Scientist: The target is a tetratricopeptide-like helical domain superfamily protein from Helianthus annuus: MVAPIRHVRRCLSYLMINKAEEALRDAMQAQIINPEWSLAFYLQTAALLSLGILDKDAHEMLEDAIFLDSQRKIHWYA

The starting antibody Fv, numbered sequentially along each chain, is: VH: EVQLQQSGAELVKPGASVKLSCTASGFTFTTRYMHWVKQRPEQGLEWIGRIQPVVGLAKYDPKFQGKATITADTSSNSAYLQLSSLTSEDTAVYYCSRDEISAALAYWGQGTLVTVSA VL: DIQMTQSPSSLSASLGGKVTITCKASQDVKKYLAWYQHKPGKGPRLLIHYTSRLQPGIPSRFSGSGSGRDYSFSISNLEPEDIATYYCLQDDRGPTFGGGTKLEIK

Colleague: All structures and binding effects here are computed, and none has been tested experimentally.

Scientist: What does VL Y32L do? This CDR-L1 tyrosine packs against target I53 and K56 and hydrogen-bonds to the backbone of I53 and D55.

Colleague: The mutant is predicted to bind more tightly and becomes the current lead. Leucine only grazes I53, and VH I101 loses target M28, so the contacts don't explain the gain.

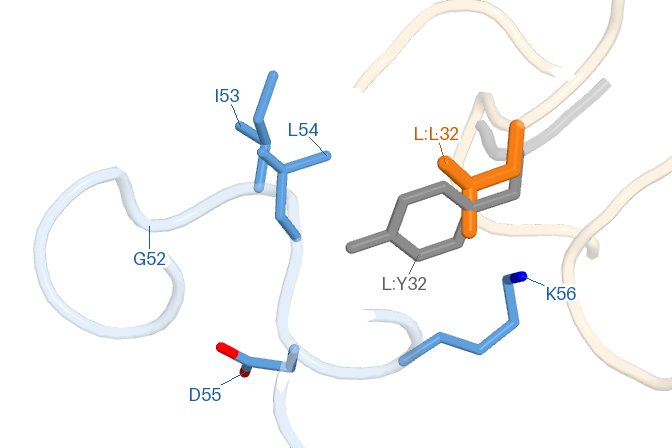
VL Y32L near target I53, D55 and K56, with the old side chain gray, the new one orange and the target blue. In every panel, a dashed line is a polar contact in that particular model; the text follows the consensus of the predictions, so the two can differ.

Scientist: And VH T31R, in CDR-H1, where threonine rests on target I32?

Colleague: The calculation strongly disfavors it. Arginine reaches target M28 as well as I32, but probably brings an unpaired charge onto a hydrophobic patch.

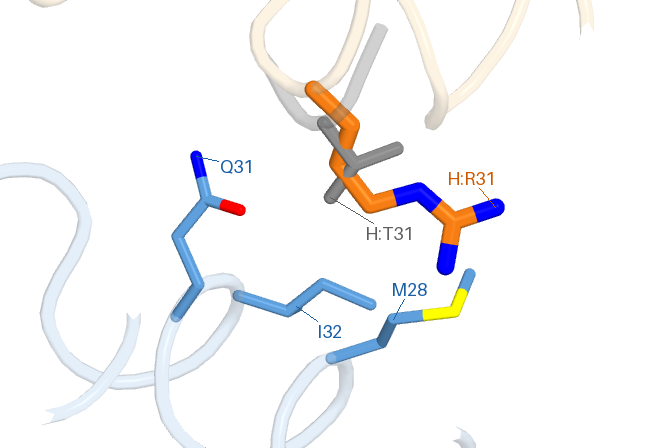
VH T31R beside target M28, Q31 and I32.

Scientist: What about VH T28I/T30Q/I101M? T28 touches target I32, T30 makes a backbone hydrogen bond with Q31, and I101 in CDR-H3 meets L24, L48 and L54.

Colleague: The modelled interface deteriorates. Isoleucine and methionine keep the old partners, while glutamine barely reaches target Q31. The lost hydrogen bond may be responsible, though it isn't isolated.

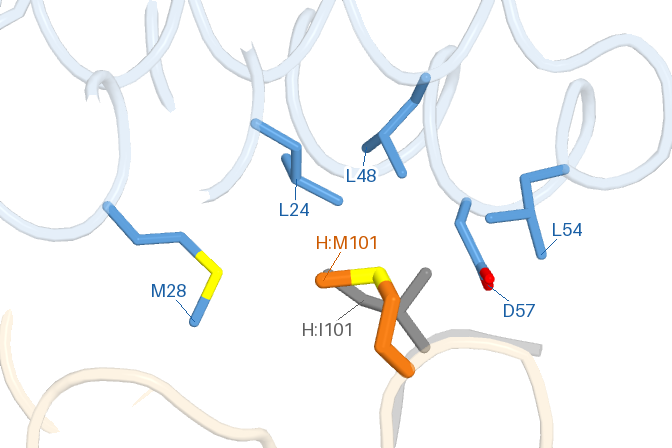
VH I101M among target L24, L48 and L54.

Scientist: Take VH T28N/R50Y. T28 lies against target I32, and R50 in CDR-H2 forms a salt bridge with E60.

Colleague: This is predicted to be highly deleterious, and no reliable binding pose emerges. Removing the charge opposite target E60 is one plausible cause.

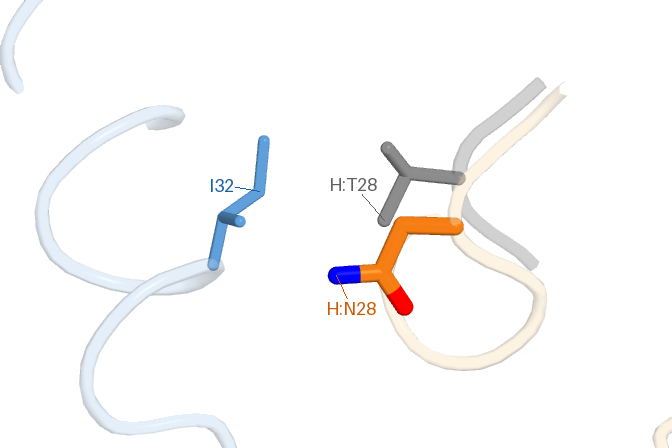
VH T28N near target I32, overlaid on the lead's pose.

Scientist: How does VH V54K/K59Y fare? In CDR-H2, V54 contacts target P35 and E36, and K59 pairs with E63.

Colleague: It is predicted to bind far more weakly, with no trustworthy pose. Lysine might suit the nearby acid, but trading away a compact hydrophobic residue and a salt bridge may cost more.

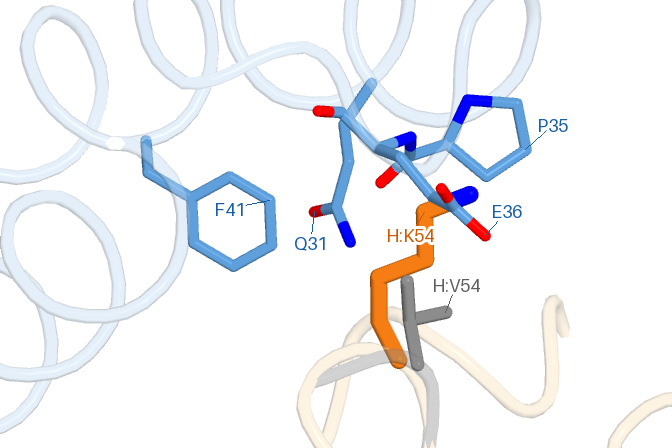
VH V54K near target P35 and E36, overlaid on the lead's pose.

Scientist: And VH R50A/VL Y50P? The arginine bridges to target E60, and the CDR-L2 tyrosine leans on I53.

Colleague: The pair is heavily disfavored by the calculation, which cannot place the antibody confidently. Alanine cannot make the salt bridge, and proline could distort its loop.

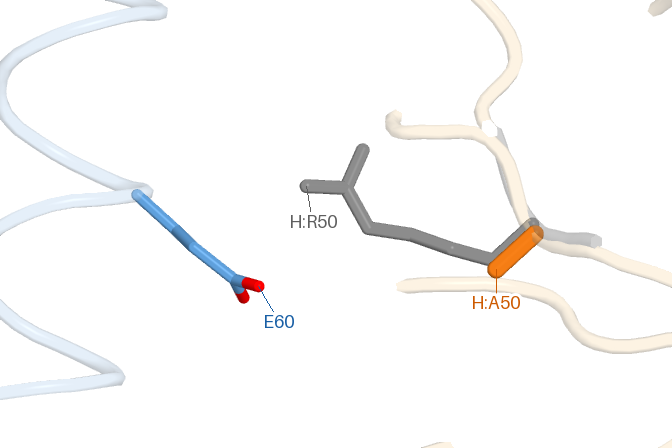
VH R50A opposite target E60, overlaid on the lead's pose.

Scientist: Consider VH T28I/T31I/I101F. Both threonines touch target I32, and I101 contacts L24, L48 and L54.

Colleague: The modelled interface improves, making this the current lead. Both new isoleucines touch target I32, and VH I31 adds Q31. Phenylalanine gives up L54 but spans L24, M28, L48, D57 and M61, while VH Y33 gains E60. Fuller hydrophobic packing probably helps, though the replacements share the credit.

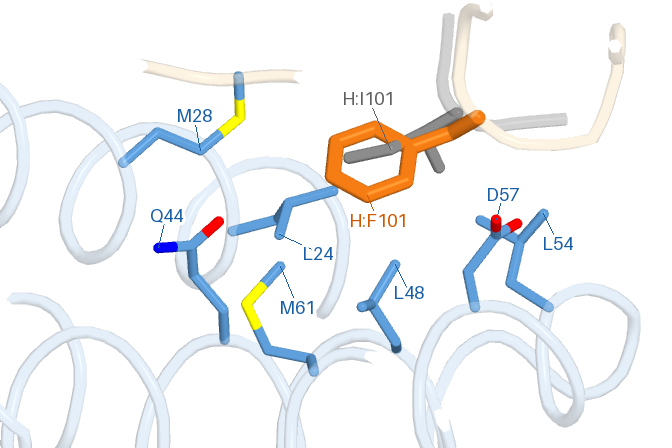
VH I101F among target L24, M28, L48, D57 and M61.

Scientist: What happens with VH R50Y alone, at the salt bridge to target E60?

Colleague: Predicted binding is much weaker, and the pose is uncertain. This single replacement shows that the arginine matters, most likely because its positive charge complements the glutamate.

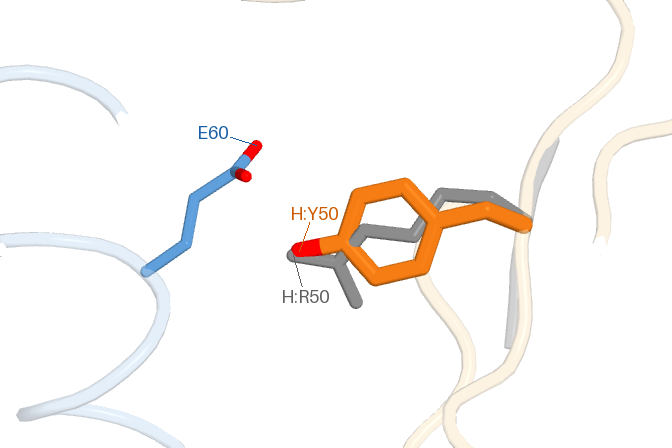
VH R50Y opposite target E60, overlaid on the lead's pose.

Scientist: What of VH T30N/Q52I with VL Y50R? The old residues hydrogen-bond to target Q31, pack on D64 and pack on I53, respectively.

Colleague: The combination is predicted to be severely deleterious. Without a dependable pose the cause is unclear, but a hydrophobe beside an aspartate and a charge beside an isoleucine both seem mismatched.

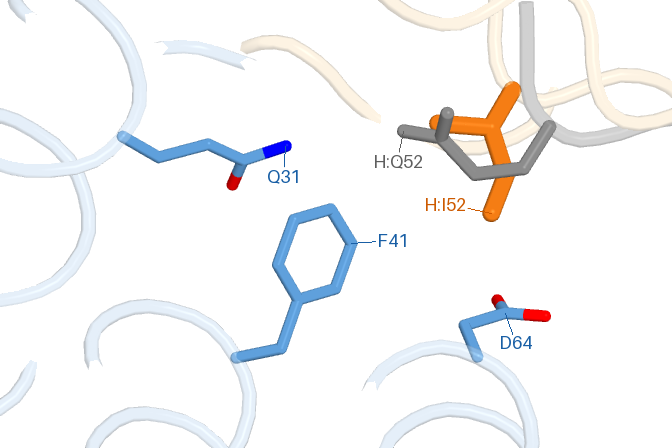
VH Q52I near target Q31, F41 and D64.

Scientist: And VH F101E/S102N? F101 occupies the patch around target L24, M28 and L48, and S102 has a backbone hydrogen bond with D57.

Colleague: The calculation disfavors it by a wide margin and finds no convincing pose. Glutamate would probably be costly among hydrophobic residues and next to acidic D57, although asparagine may contribute.

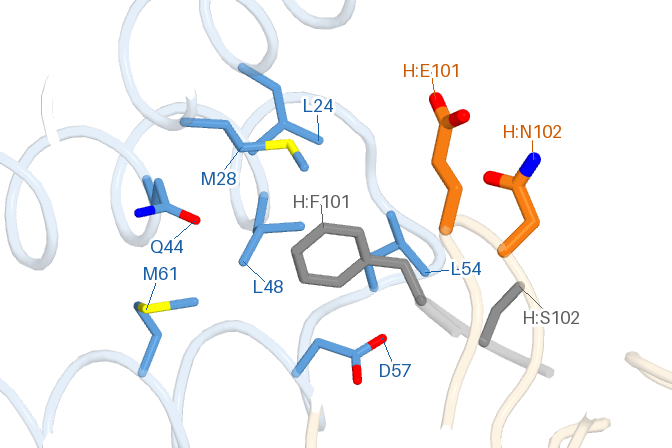
VH F101E/S102N near target L24, M28, L48 and D57, overlaid on the lead's pose.

Scientist: How about VH Y33N/S102G? Y33 in CDR-H1 packs against and hydrogen-bonds with target E60 and D64, while S102 bonds to D57.

Colleague: Tighter binding is predicted, so it takes over as the current lead. Glycine keeps the backbone bond, but asparagine hardly touches target E60. The VH R32 salt bridge to D57 and the VH Q52 contact with D64 disappear too. Smaller residues might ease crowding, but the contacts offer no clear explanation.

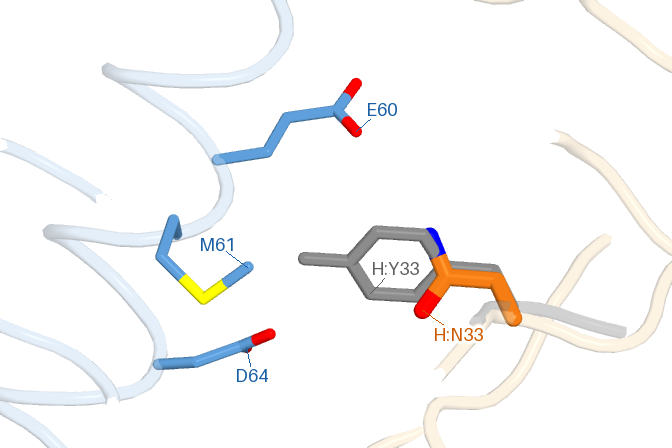
VH Y33N beside target E60, M61 and D64.

Scientist: What does VH N33Y/F101I/G102S do? N33 brushes target E60, F101 covers the hydrophobic patch, and G102 bonds to D57.

Colleague: These reversions are predicted to be deleterious. Tyrosine regains target D64 and serine keeps the backbone bond, but isoleucine meets only M28, L48 and L54. VH D99 also approaches target E60, so charge repulsion may compound the reduced packing.

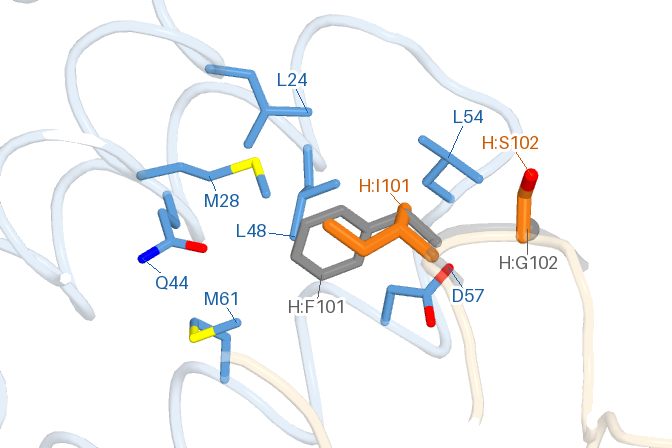
VH F101I/G102S near target M28, L48, L54 and D57.

Scientist: And VH K59R with VL Y50D/D91S? K59 pairs with target E63, Y50 touches I53, and D91 in CDR-L3 forms a salt bridge with K56.

Colleague: The modelled interface deteriorates sharply. Arginine bridges to target E63 and D64, but aspartate finds no stable partner and serine scarcely meets K56. The pose moves, taking VH F101 and G102 off target D57 and VL L32 off K56. Lost VL anchoring probably outweighs the extra salt bridge.

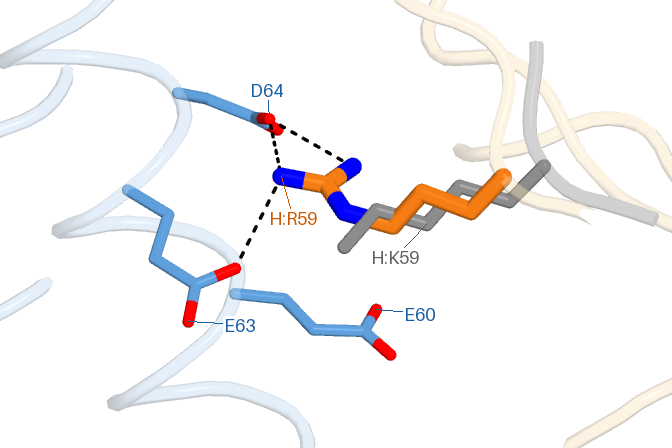
VH K59R facing target E60, E63 and D64.

Scientist: Consider VH I28L/F101R. I28 sits on target I32, and F101 on the patch around L24 and M28.

Colleague: Much weaker binding is predicted, with no well-defined pose. Leucine is a conservative replacement, so I suspect the charge at VH 101, as with glutamate, though neither is isolated.

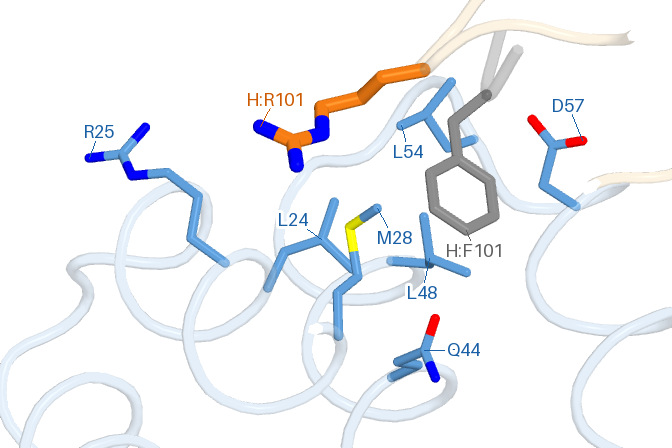
VH F101R near target L24, R25, M28 and D57, overlaid on the lead's pose.

Scientist: What about VH I28D/L57N/F101I? I28 contacts target I32, L57 in CDR-H2 contacts F67, and F101 spans the same patch.

Colleague: The calculation strongly disfavors this mutant. Aspartate and asparagine keep their hydrophobic neighbors but probably suit them poorly, and isoleucine retains only target L24.

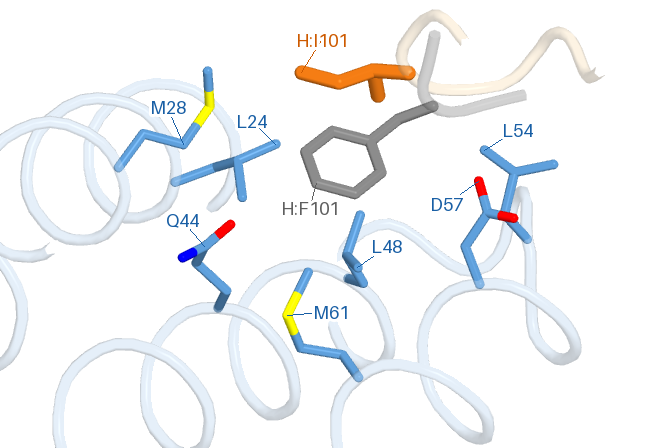
VH F101I near target L24, M28, L48 and M61.

Scientist: And VH I31F/N33Q? I31 packs against target M28 and Q31, while N33 just skims E60.

Colleague: It is predicted to bind more weakly. Phenylalanine adds target I32, glutamine hydrogen-bonds to E60, and VH Q52 and L57 gain contacts. However, VH D99 nears target E60 and VL L32 leaves K56, which may offset those additions.

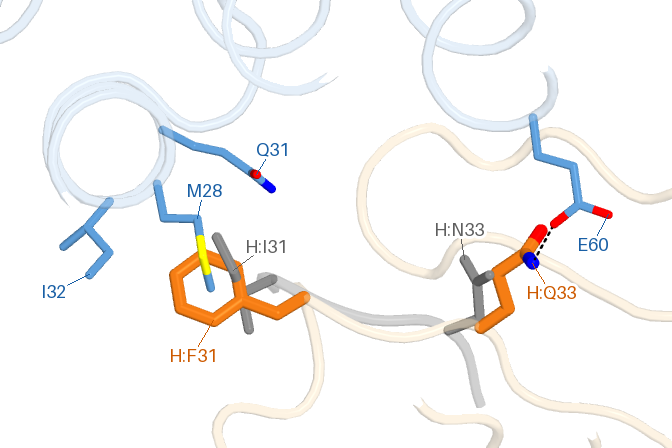
VH I31F/N33Q beside target M28, Q31, I32 and E60.

Scientist: How does VH I28F/T30H with VL D91Y fare? The old residues pack on target I32, hydrogen-bond to Q31 and pair with K56, respectively.

Colleague: The modelled interface deteriorates greatly. Phenylalanine keeps target I32, histidine moves to P35, and tyrosine barely reaches K56, which VL L32 also loses as the pose shifts. Losing both polar anchors is a likely cause.

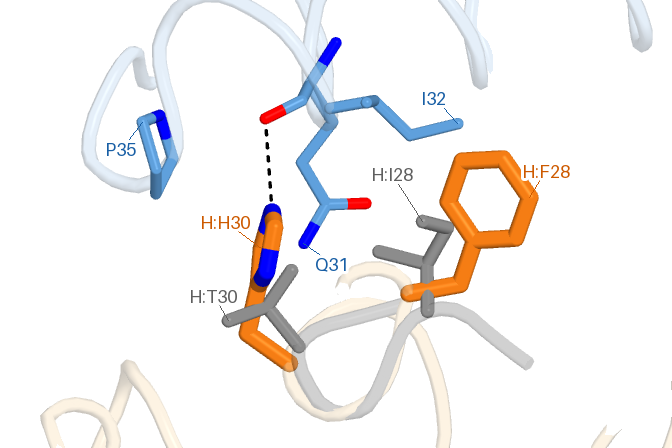
VH I28F/T30H near target Q31, I32 and P35.

Scientist: Which design comes out best overall?

Colleague: The one carrying VH T28I/T31I/Y33N/I101F/S102G and VL Y32L. It has a confidently modelled interface and is predicted to bind far more tightly than the start: VH: EVQLQQSGAELVKPGASVKLSCTASGFIFTIRNMHWVKQRPEQGLEWIGRIQPVVGLAKYDPKFQGKATITADTSSNSAYLQLSSLTSEDTAVYYCSRDEFGAALAYWGQGTLVTVSA VL: DIQMTQSPSSLSASLGGKVTITCKASQDVKKLLAWYQHKPGKGPRLLIHYTSRLQPGIPSRFSGSGSGRDYSFSISNLEPEDIATYYCLQDDRGPTFGGGTKLEIK

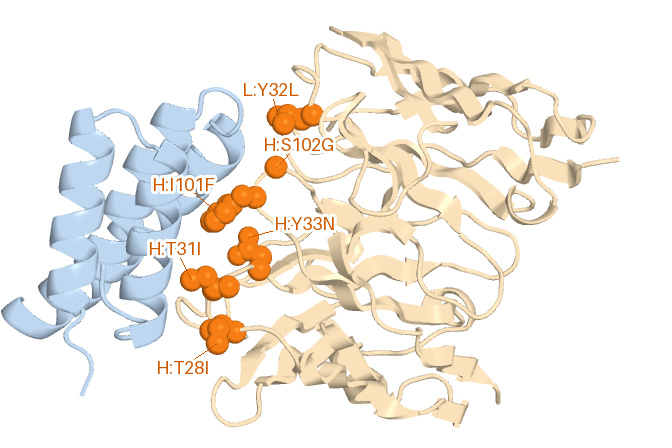
The final complex, with the target pale blue, the binder pale orange and side chains differing from the start as orange spheres.

Scientist: So what does this target want from a binder?

Colleague: The predictions favor hydrophobic packing supported by matched charges. That means phenylalanine at VH 101 against target L24, M28, L48 and M61, and isoleucines at VH 28 and 31 along the M28 to I32 stretch. VH V54, V55 and L57 cover target P35, F41, F67 and L68, while VL Y50 meets I53 and VL L32 meets K56.

The favored salt bridges join VH R50 to target E60, VH K59 to E63 and VL D91 to K56, with the arginine best supported. Backbone hydrogen bonds link VH T30 to target Q31 and VH G102 to D57, and small residues at VH 33 and 102 are favored as a pair.

The calculations argue against charges at VH 31 or 101, removing those salt bridges, and bringing VH D99 near target E60. Much of this rests on combined replacements, and extra contacts alone do not ensure tighter predicted binding.